Side-chain changes in a minibinder against a Sphingomonas amidase

Target, N-acetylmuramoyl-L-alanine amidase from Sphingomonas: MTTPLAPWRAAARAPITRSISSIAVHCTATPAGRAVSAEQIRGWHLAKGWKDIGYHFVVGLDGTIEIGRPKAQPGAHVEGFNAHSIGVVYVGGTDAAGKPVDTRTPAQKAAMLDLLAELKGAHPAAVIKGHRDYSPDRNRDGQITPNEWLKACPCFDALTEYARVGRPA

Starting binder, 70 residues: QRRSERYMKLMRLRVRAFLDKLEAGDPAAFLTPAERARFEELLRRPLRDWTDEELDFFNRLFRRAFDRFV

Here is the predicted structure of the unmutated complex.
Amino acid sequence: MTTPLAPWRAAARAPITRSISSIAVHCTATPAGRAVSAEQIRGWHLAKGWKDIGYHFVVGLDGTIEIGRPKAQPGAHVEGFNAHSIGVVYVGGTDAAGKPVDTRTPAQKAAMLDLLAELKGAHPAAVIKGHRDYSPDRNRDGQITPNEWLKACPCFDALTEYARVGRPA
Amino acid sequence: QRRSERYMKLMRLRVRAFLDKLEAGDPAAFLTPAERARFEELLRRPLRDWTDEELDFFNRLFRRAFDRFV
């Protein structure tokens, strides 16, 4: 007996023609426990002057995975790297005062692993890394511009945490 | 064009998006007392009547609230 794939799983597996060298992990920079939908993010991105939501997948507080921009299209989530990356965002990333903190719920952590495993399976050459891991100096030898947000997102060490996702058993 | 129909449609989206964050108590949309007083005065007038300086003031608030969000 076959069960239809969840729409997000089918979208993650779908073959595309643009080459993918990285899967970027982001947070919404919203307070812990505040629900944010993909449609709300789309509205915010339209208000910035963009044509569509910049992320390809959105992971809600309860682990629900919503599809954002079609994976076949370049996103708008890492300046200079959108052409060859896939953008995954989880809802959260700050405390009540707006300070960066890892707010991922247990459901989000599980959903992110599931999603990233699917994406890594579809794009085996891609490196999974956090938004802050695209910064030129990655907090090693000098000041990172443009702002402190880019030093923190996704507010945990995604490069290390997801280093073994998709590795053969 | 700053005053084009398309630009004014964008600005209406920005005001709505900023108000949504402000009403939700989002710390990214925090206003100082001076900024709040000035922003509340702007909201008493139609967006089409805001001066270029008033639009620039609001866009600084908007960028501050949304620059953290990629």

In the starting model, the binder's first and third helices lay against a target helix bearing Trp44, Leu46, Ala47 and Lys48. A binder loop reached target Arg34, Ala97 and Gly98, and the binder's tail extended to target His131 and Trp149. All structures and outcomes here were computed, and none was tested by experiment. Each design changed the binder and was compared with the parent sequence, meaning the best design up to that point.

Design 1. For the binder carrying Leu13Val and Pro27Ser, predicted association was strongly disfavored relative to the parent sequence. Leu13, in the first helix, had rested on target Leu46 and Ala47, and the loop residue Pro27 on target Ala97 and Gly98. The variant could not be placed reliably. Valine's shorter reach and serine's flexibility may both have contributed.

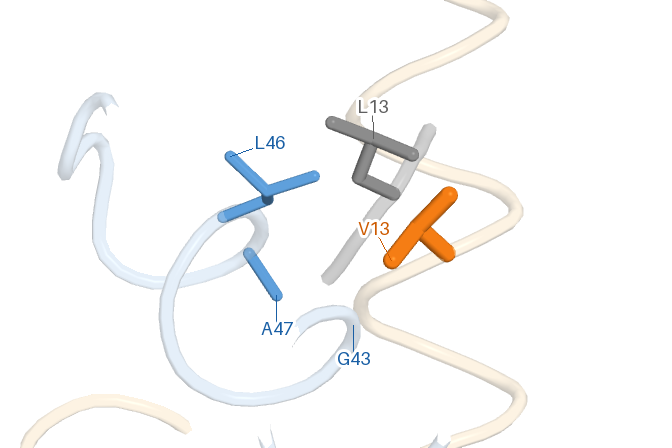
Leu13Val, with the old side chain in gray, the new one in orange, and target Gly43, Leu46 and Ala47 in blue. Each close-up shows one of several predicted models, with close polar atoms joined by dashes; the description keeps to bonds found in a majority of the models.

Design 2. One change was made, Pro27Leu, and the predicted outcome for binding was a decline. Proline had lain against target Ala97 and Gly98, whereas leucine found no lasting contact. These small target residues offer little for a long side chain to grip, and a compact ring that also stiffens the binder loop probably suited them better.

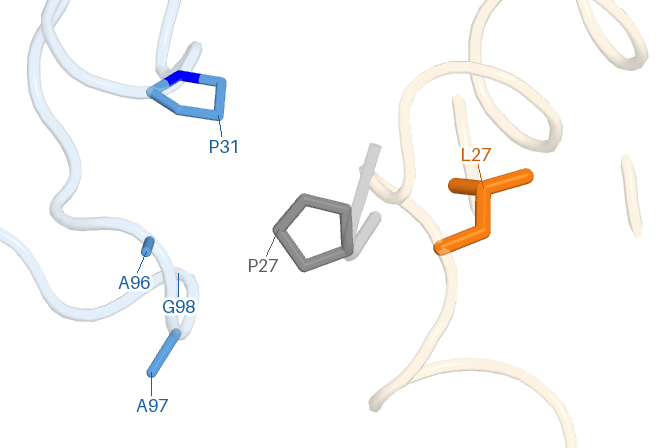
Pro27Leu beside target Pro31, Ala96, Ala97 and Gly98.

Design 3. With Pro27Thr, modelled affinity was compromised. The proline that had met target Ala97 and Gly98 was gone, and no dependable binding arrangement emerged. Since a small polar residue and a larger hydrophobic one both fell short, proline's shape or backbone restraint seemed to matter more than polarity.

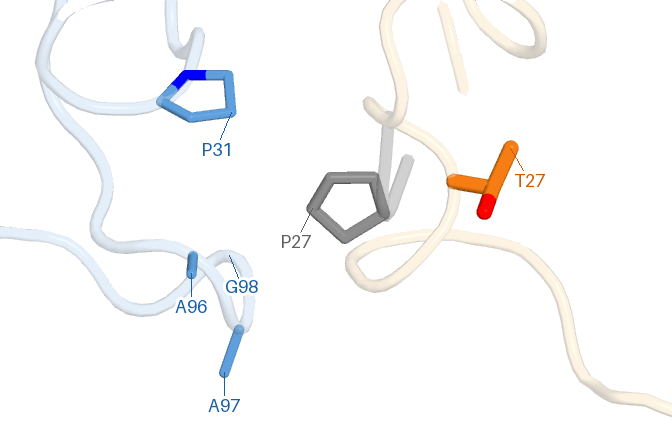
Pro27Thr near target Pro31 and Ala96 to Gly98.

Design 4. There was reason to expect that Leu10Tyr with Arg14Ile made binding much weaker. Both original residues had leaned on target Ala47 from the first helix, and Arg14 had hydrogen-bonded to its backbone. The variant's position was uncertain. Isoleucine has no side-chain donor for that bond, and tyrosine may have been too bulky, but the two effects were not separated.

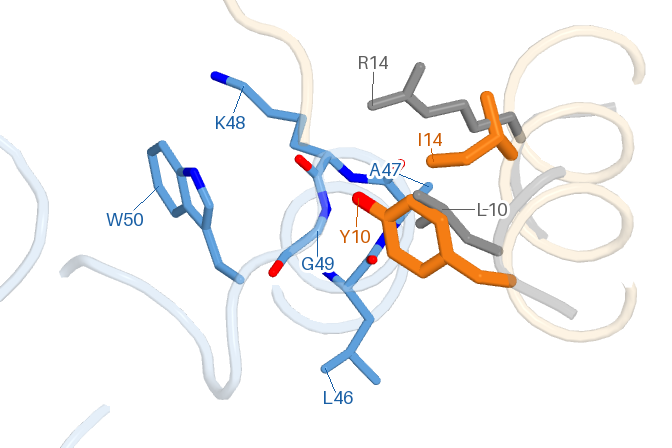
Leu10Tyr and Arg14Ile laid onto the parent pose, with target Leu46 to Trp50.

Design 5. Due to Leu10Phe and Ala17Leu, the predicted interaction was severely undermined. Leu10 had sat against target Ala47, while binder Ala17 had only grazed target Trp44 and Ala47. No trustworthy complex was obtained. Enlarging two residues on the same face of the first helix may have held it away from the target helix.

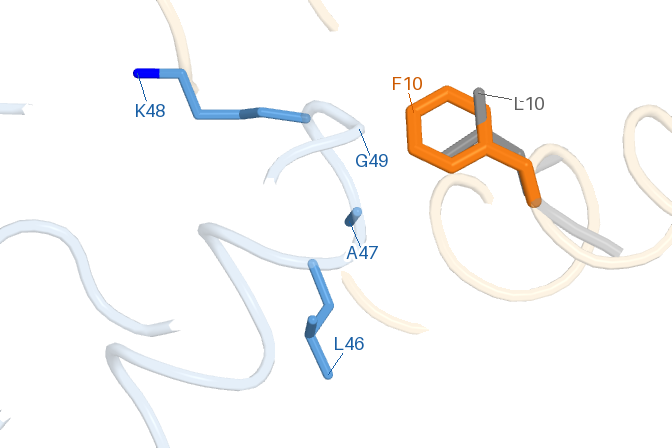
Leu10Phe laid onto the parent pose, with target Leu46 to Gly49.

Design 6. For the binder carrying Phe62Gln and Phe66Ile, computed association was heavily disfavored. In the third helix, Phe62 had covered target Ala47 and Lys48, and Phe66 had met target Trp44. The variant had no well-defined placement. Neither a polar amide nor a branched chain offers a ring's broad nonpolar face, which plausibly explained the loss.

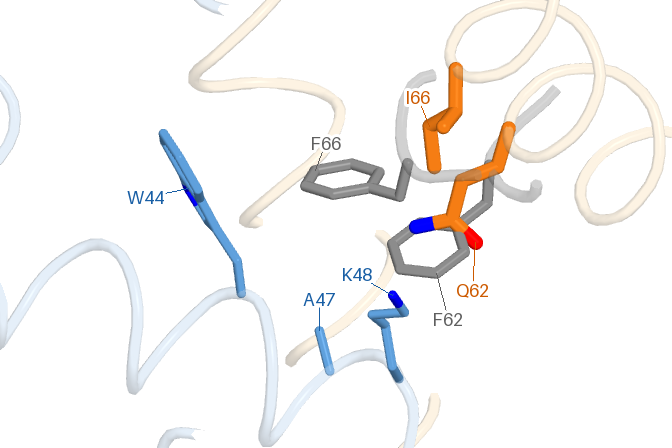
Phe62Gln and Phe66Ile overlaid on the parent pose, with target Trp44, Ala47 and Lys48.

Design 7. Two changes were made, Phe62Trp and Val70Ser, and predicted binding declined. Phe62 had contacted target Ala47 and Lys48, and the terminal Val70 had touched target His131. The new model was too uncertain to assign contacts. The larger ring, the more polar terminal side chain, or both could have been responsible.

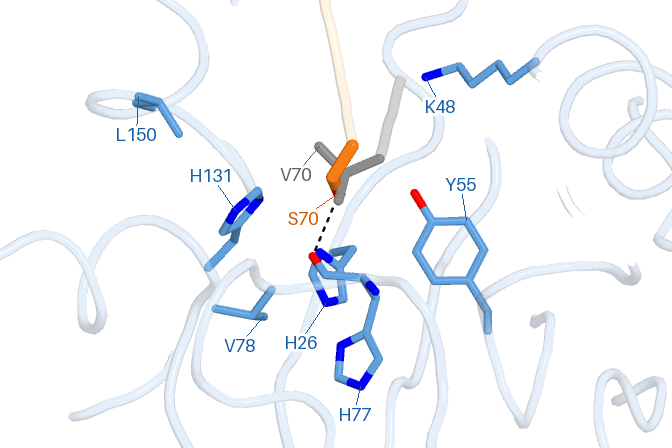
Val70Ser among target residues including Tyr55, His77 and His131.

Design 8. With Phe62Trp and Phe66Pro, expected affinity was badly compromised. The two phenylalanines had between them met target Trp44, Ala47 and Lys48, and no reliable arrangement replaced theirs. Proline lacks the backbone NH used in helical hydrogen bonding, so it may have distorted the third helix as well as removing a ring. Tryptophan's share remained unknown.

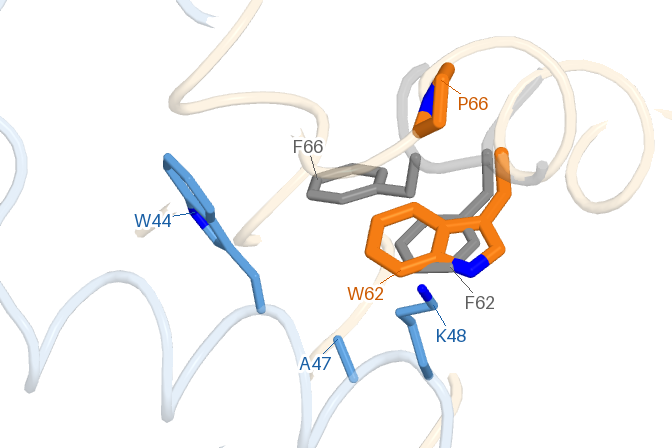
Phe62Trp and Phe66Pro laid onto the parent pose, beside target Trp44, Ala47 and Lys48.

Design 9. There was reason to expect that Arg14Ile with Asp67Thr made binding far weaker. Arg14 had hydrogen-bonded to the backbone of target Ala47, whereas Asp67, in the binder's tail, had no regular target partner. The variant's binding mode was unresolved. Losing the arginine was the likelier cause, although aspartate could have helped shape the tail.

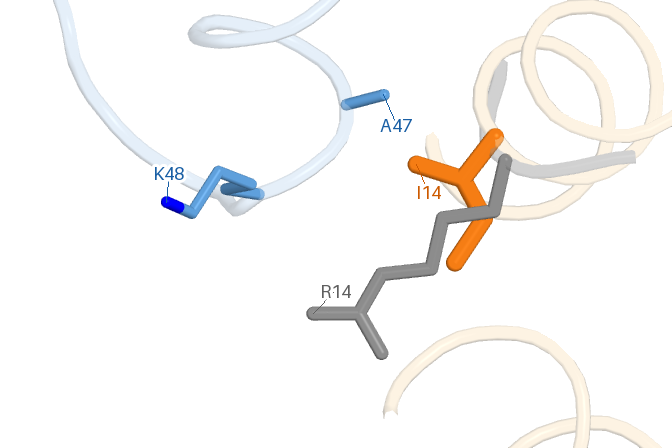
Arg14Ile overlaid on the parent pose, with target Ala47 and Lys48.

Design 10. Due to Leu10Pro and Arg68Trp, the modelled interaction was greatly undermined. Leu10 had touched target Ala47. In the tail, Arg68 had hydrogen-bonded to the backbone of target Gly98 and lain against target Trp149, also bonding to it through its own backbone. The variant could not be positioned with confidence. Proline may have disrupted the first helix, and tryptophan poorly mimics arginine's flexible polar reach.

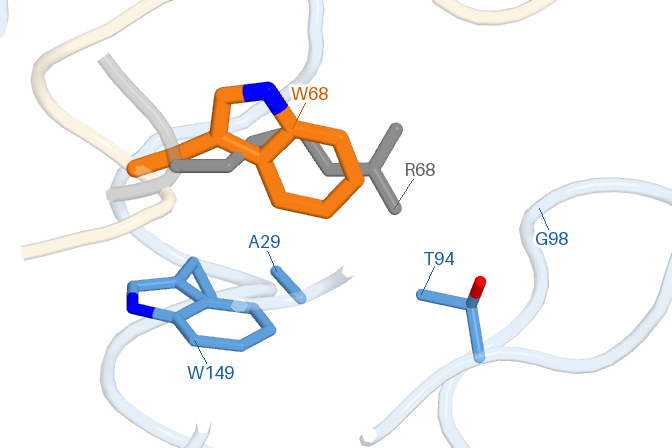
Arg68Trp with target Ala29, Thr94, Gly98 and Trp149.

Design 11. For the binder carrying Leu13Val and Arg14Phe, predicted association was strongly disfavored, and the starting binder remained the parent sequence. Leu13 had met target Leu46 and Ala47, and Arg14 had bonded to the latter's backbone. No convincing complex emerged. Valine is shorter and less suited to helices than leucine, and phenylalanine's ring cannot supply that hydrogen bond, so either change could have hurt.

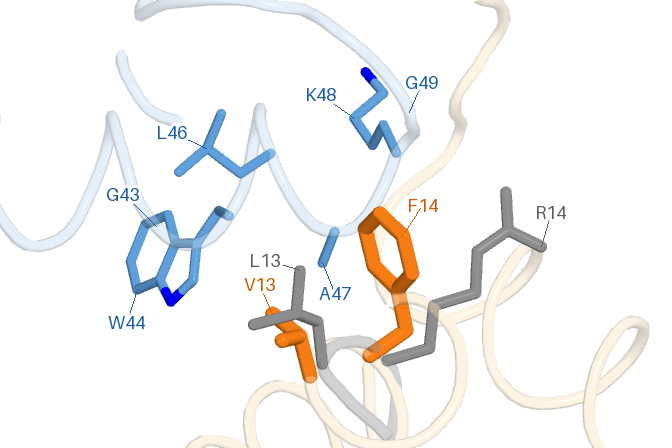
Leu13Val and Arg14Phe laid onto the parent pose, near target Trp44, Leu46, Ala47 and Lys48.

Design 12. Two changes were made, Ala24Leu and Arg63Glu, and the predicted outcome for binding was a large improvement. Ala24, in the first helix, had only brushed target Arg34. Leu24 nestled against target Arg34, Val36 and Trp44, and its backbone hydrogen-bonded to Arg34. Binder Ala17 and Asp20 also settled against target Trp44, Asp20 with a hydrogen bond. Binder Asp26 lost its salt bridge to target Arg34, and binder Phe69 its contact with target Thr28. Position 63, in the third helix, had no consistent target contact before or after. Leucine filling a nonpolar patch was therefore the likelier explanation, although the charge reversal could have contributed. Both changes were carried forward.

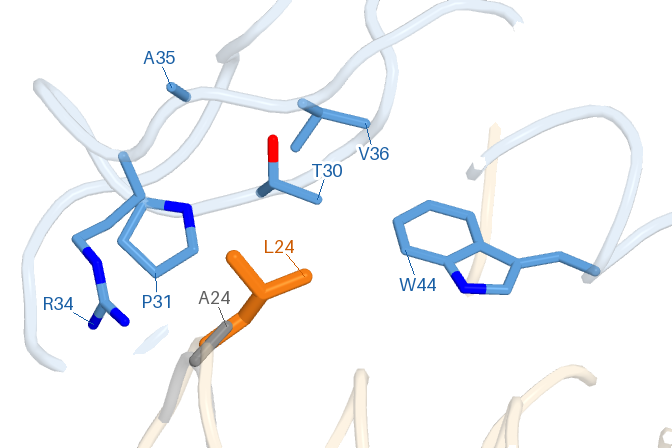
Ala24Leu, with the old binder laid onto the new pose, near target Arg34, Val36 and Trp44.

Design 13. With Leu24Arg and Phe62Trp, computed affinity was severely compromised relative to the new parent sequence. Leu24 had fitted against target Arg34, Val36 and Trp44, and Phe62 against target Ala47 and Lys48. The variant's placement was unreliable. Arginine would bring positive charge to a nonpolar patch beside target Arg34, a plausible penalty, though the tryptophan may have added to it.

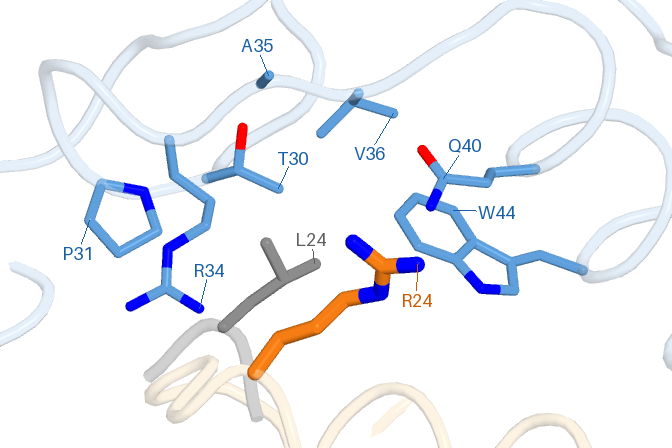
Leu24Arg among target residues including Arg34, Val36, Gln40 and Trp44.

Design 14. There was reason to expect that Asp26Val made binding stronger. In the parent sequence this loop aspartate had only skimmed target Ala96, while valine rested on target Thr30. Two contacts seen at the start also returned: binder Lys21 against target Trp44, and a hydrogen bond from the backbone of binder Phe69 to target Lys48. With the salt bridge already gone, a small nonpolar group probably suited this spot better than a carboxylate, which is costly to withdraw from water. The change was carried forward.

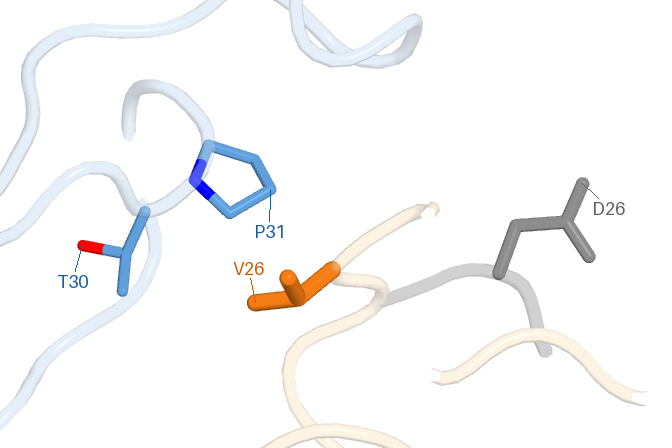
Asp26Val, with the old binder laid onto the new pose, beside target Thr30 and Pro31.

Design 15. Due to Glu23Ala and Val26Asp, the predicted interaction was undermined. Glu23, in the first helix, had hydrogen-bonded through its backbone to target Arg34, which alanine scarcely reached. The restored Asp26 lost valine's contact with target Thr30 and found no steady replacement. Undoing design 14 could have accounted for the decline alone, leaving the value of the glutamate unclear.

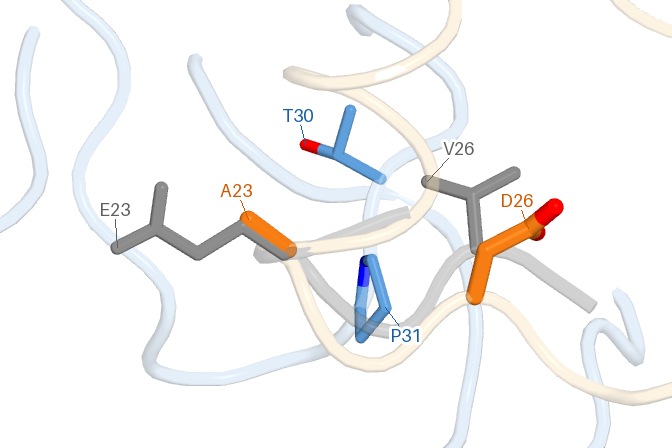
Glu23Ala and Val26Asp with target Thr30 and Pro31.

Design 16. For the binder carrying Val70Ser, modelled association was disfavored relative to the parent sequence. The terminal valine had by now come to lie against target Trp50 and His77, and serine exchanged those contacts for a hydrogen bond to target Tyr55. A hydroxyl must give up bonds to water to make such a link, and the gain apparently did not repay the lost nonpolar contact.

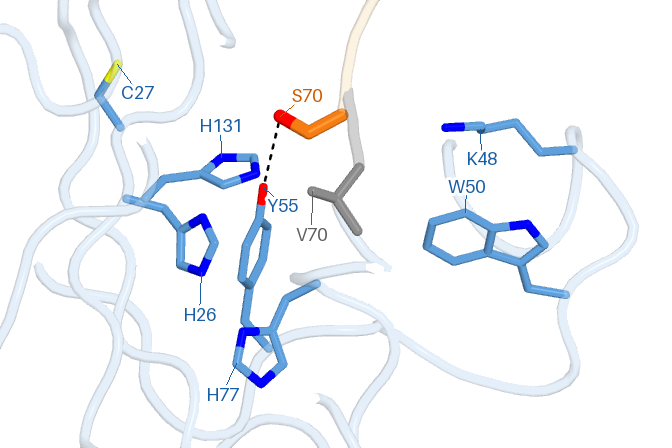
Val70Ser with target residues including Trp50, Tyr55, His77 and His131.

Design 17. Two changes were made, Glu5Arg and Leu24Ala, and predicted binding declined steeply. Position 5, in the first helix, had no lasting target contact with either residue. Ala24 kept only glancing contact with the patch around target Arg34, Val36 and Trp44, and the backbone hydrogen bond to Arg34 disappeared. Binder Asp20 also lost its close fit to target Trp44, as did binder Arg68 to target Trp149. This mirrored design 12 and pointed to leucine as an anchor, though a charge reversal accompanied it both times.

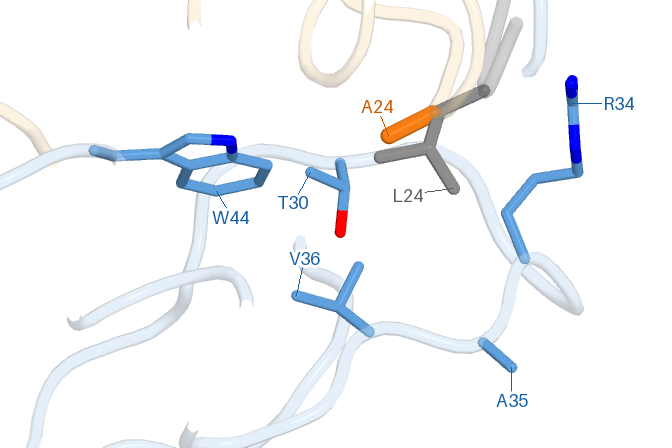
Leu24Ala beside target Thr30, Arg34, Ala35, Val36 and Trp44.

The best overall was design 14, which carried Ala24Leu, Asp26Val and Arg63Glu. It was predicted to bind far better than the starting binder, with a confidently modelled interface.

Final binder: QRRSERYMKLMRLRVRAFLDKLELGVPAAFLTPAERARFEELLRRPLRDWTDEELDFFNRLFERAFDRFV

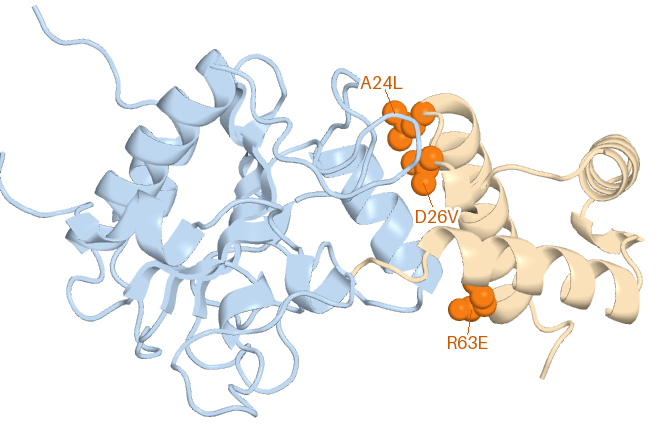
The whole final complex, with the target in pale blue, the binder in pale orange and the side chains that differ from the start as orange spheres.

The predictions favored a binder that surrounded target Trp44, using Ala17, Asp20, Lys21, Leu24 and Phe66, and covered target Ala47, using Leu10, Leu13, Arg14 and Phe62. Single changes supported a small hydrophobic residue at binder position 26, proline at 27, and valine over serine at 70. Paired changes suggested, less directly, keeping leucine at 10, 13 and 24, phenylalanine at 62 and 66, and arginine at 14 and 68 to hydrogen-bond with the target backbone.

The predictions disfavored designs with alanine or arginine at binder position 24, proline in the contacting helices, or bulkier rings facing target Ala47, although each was tried only alongside another change. They also argued against trading nonpolar contact for a polar group at 26 or 70, even where a new hydrogen bond formed.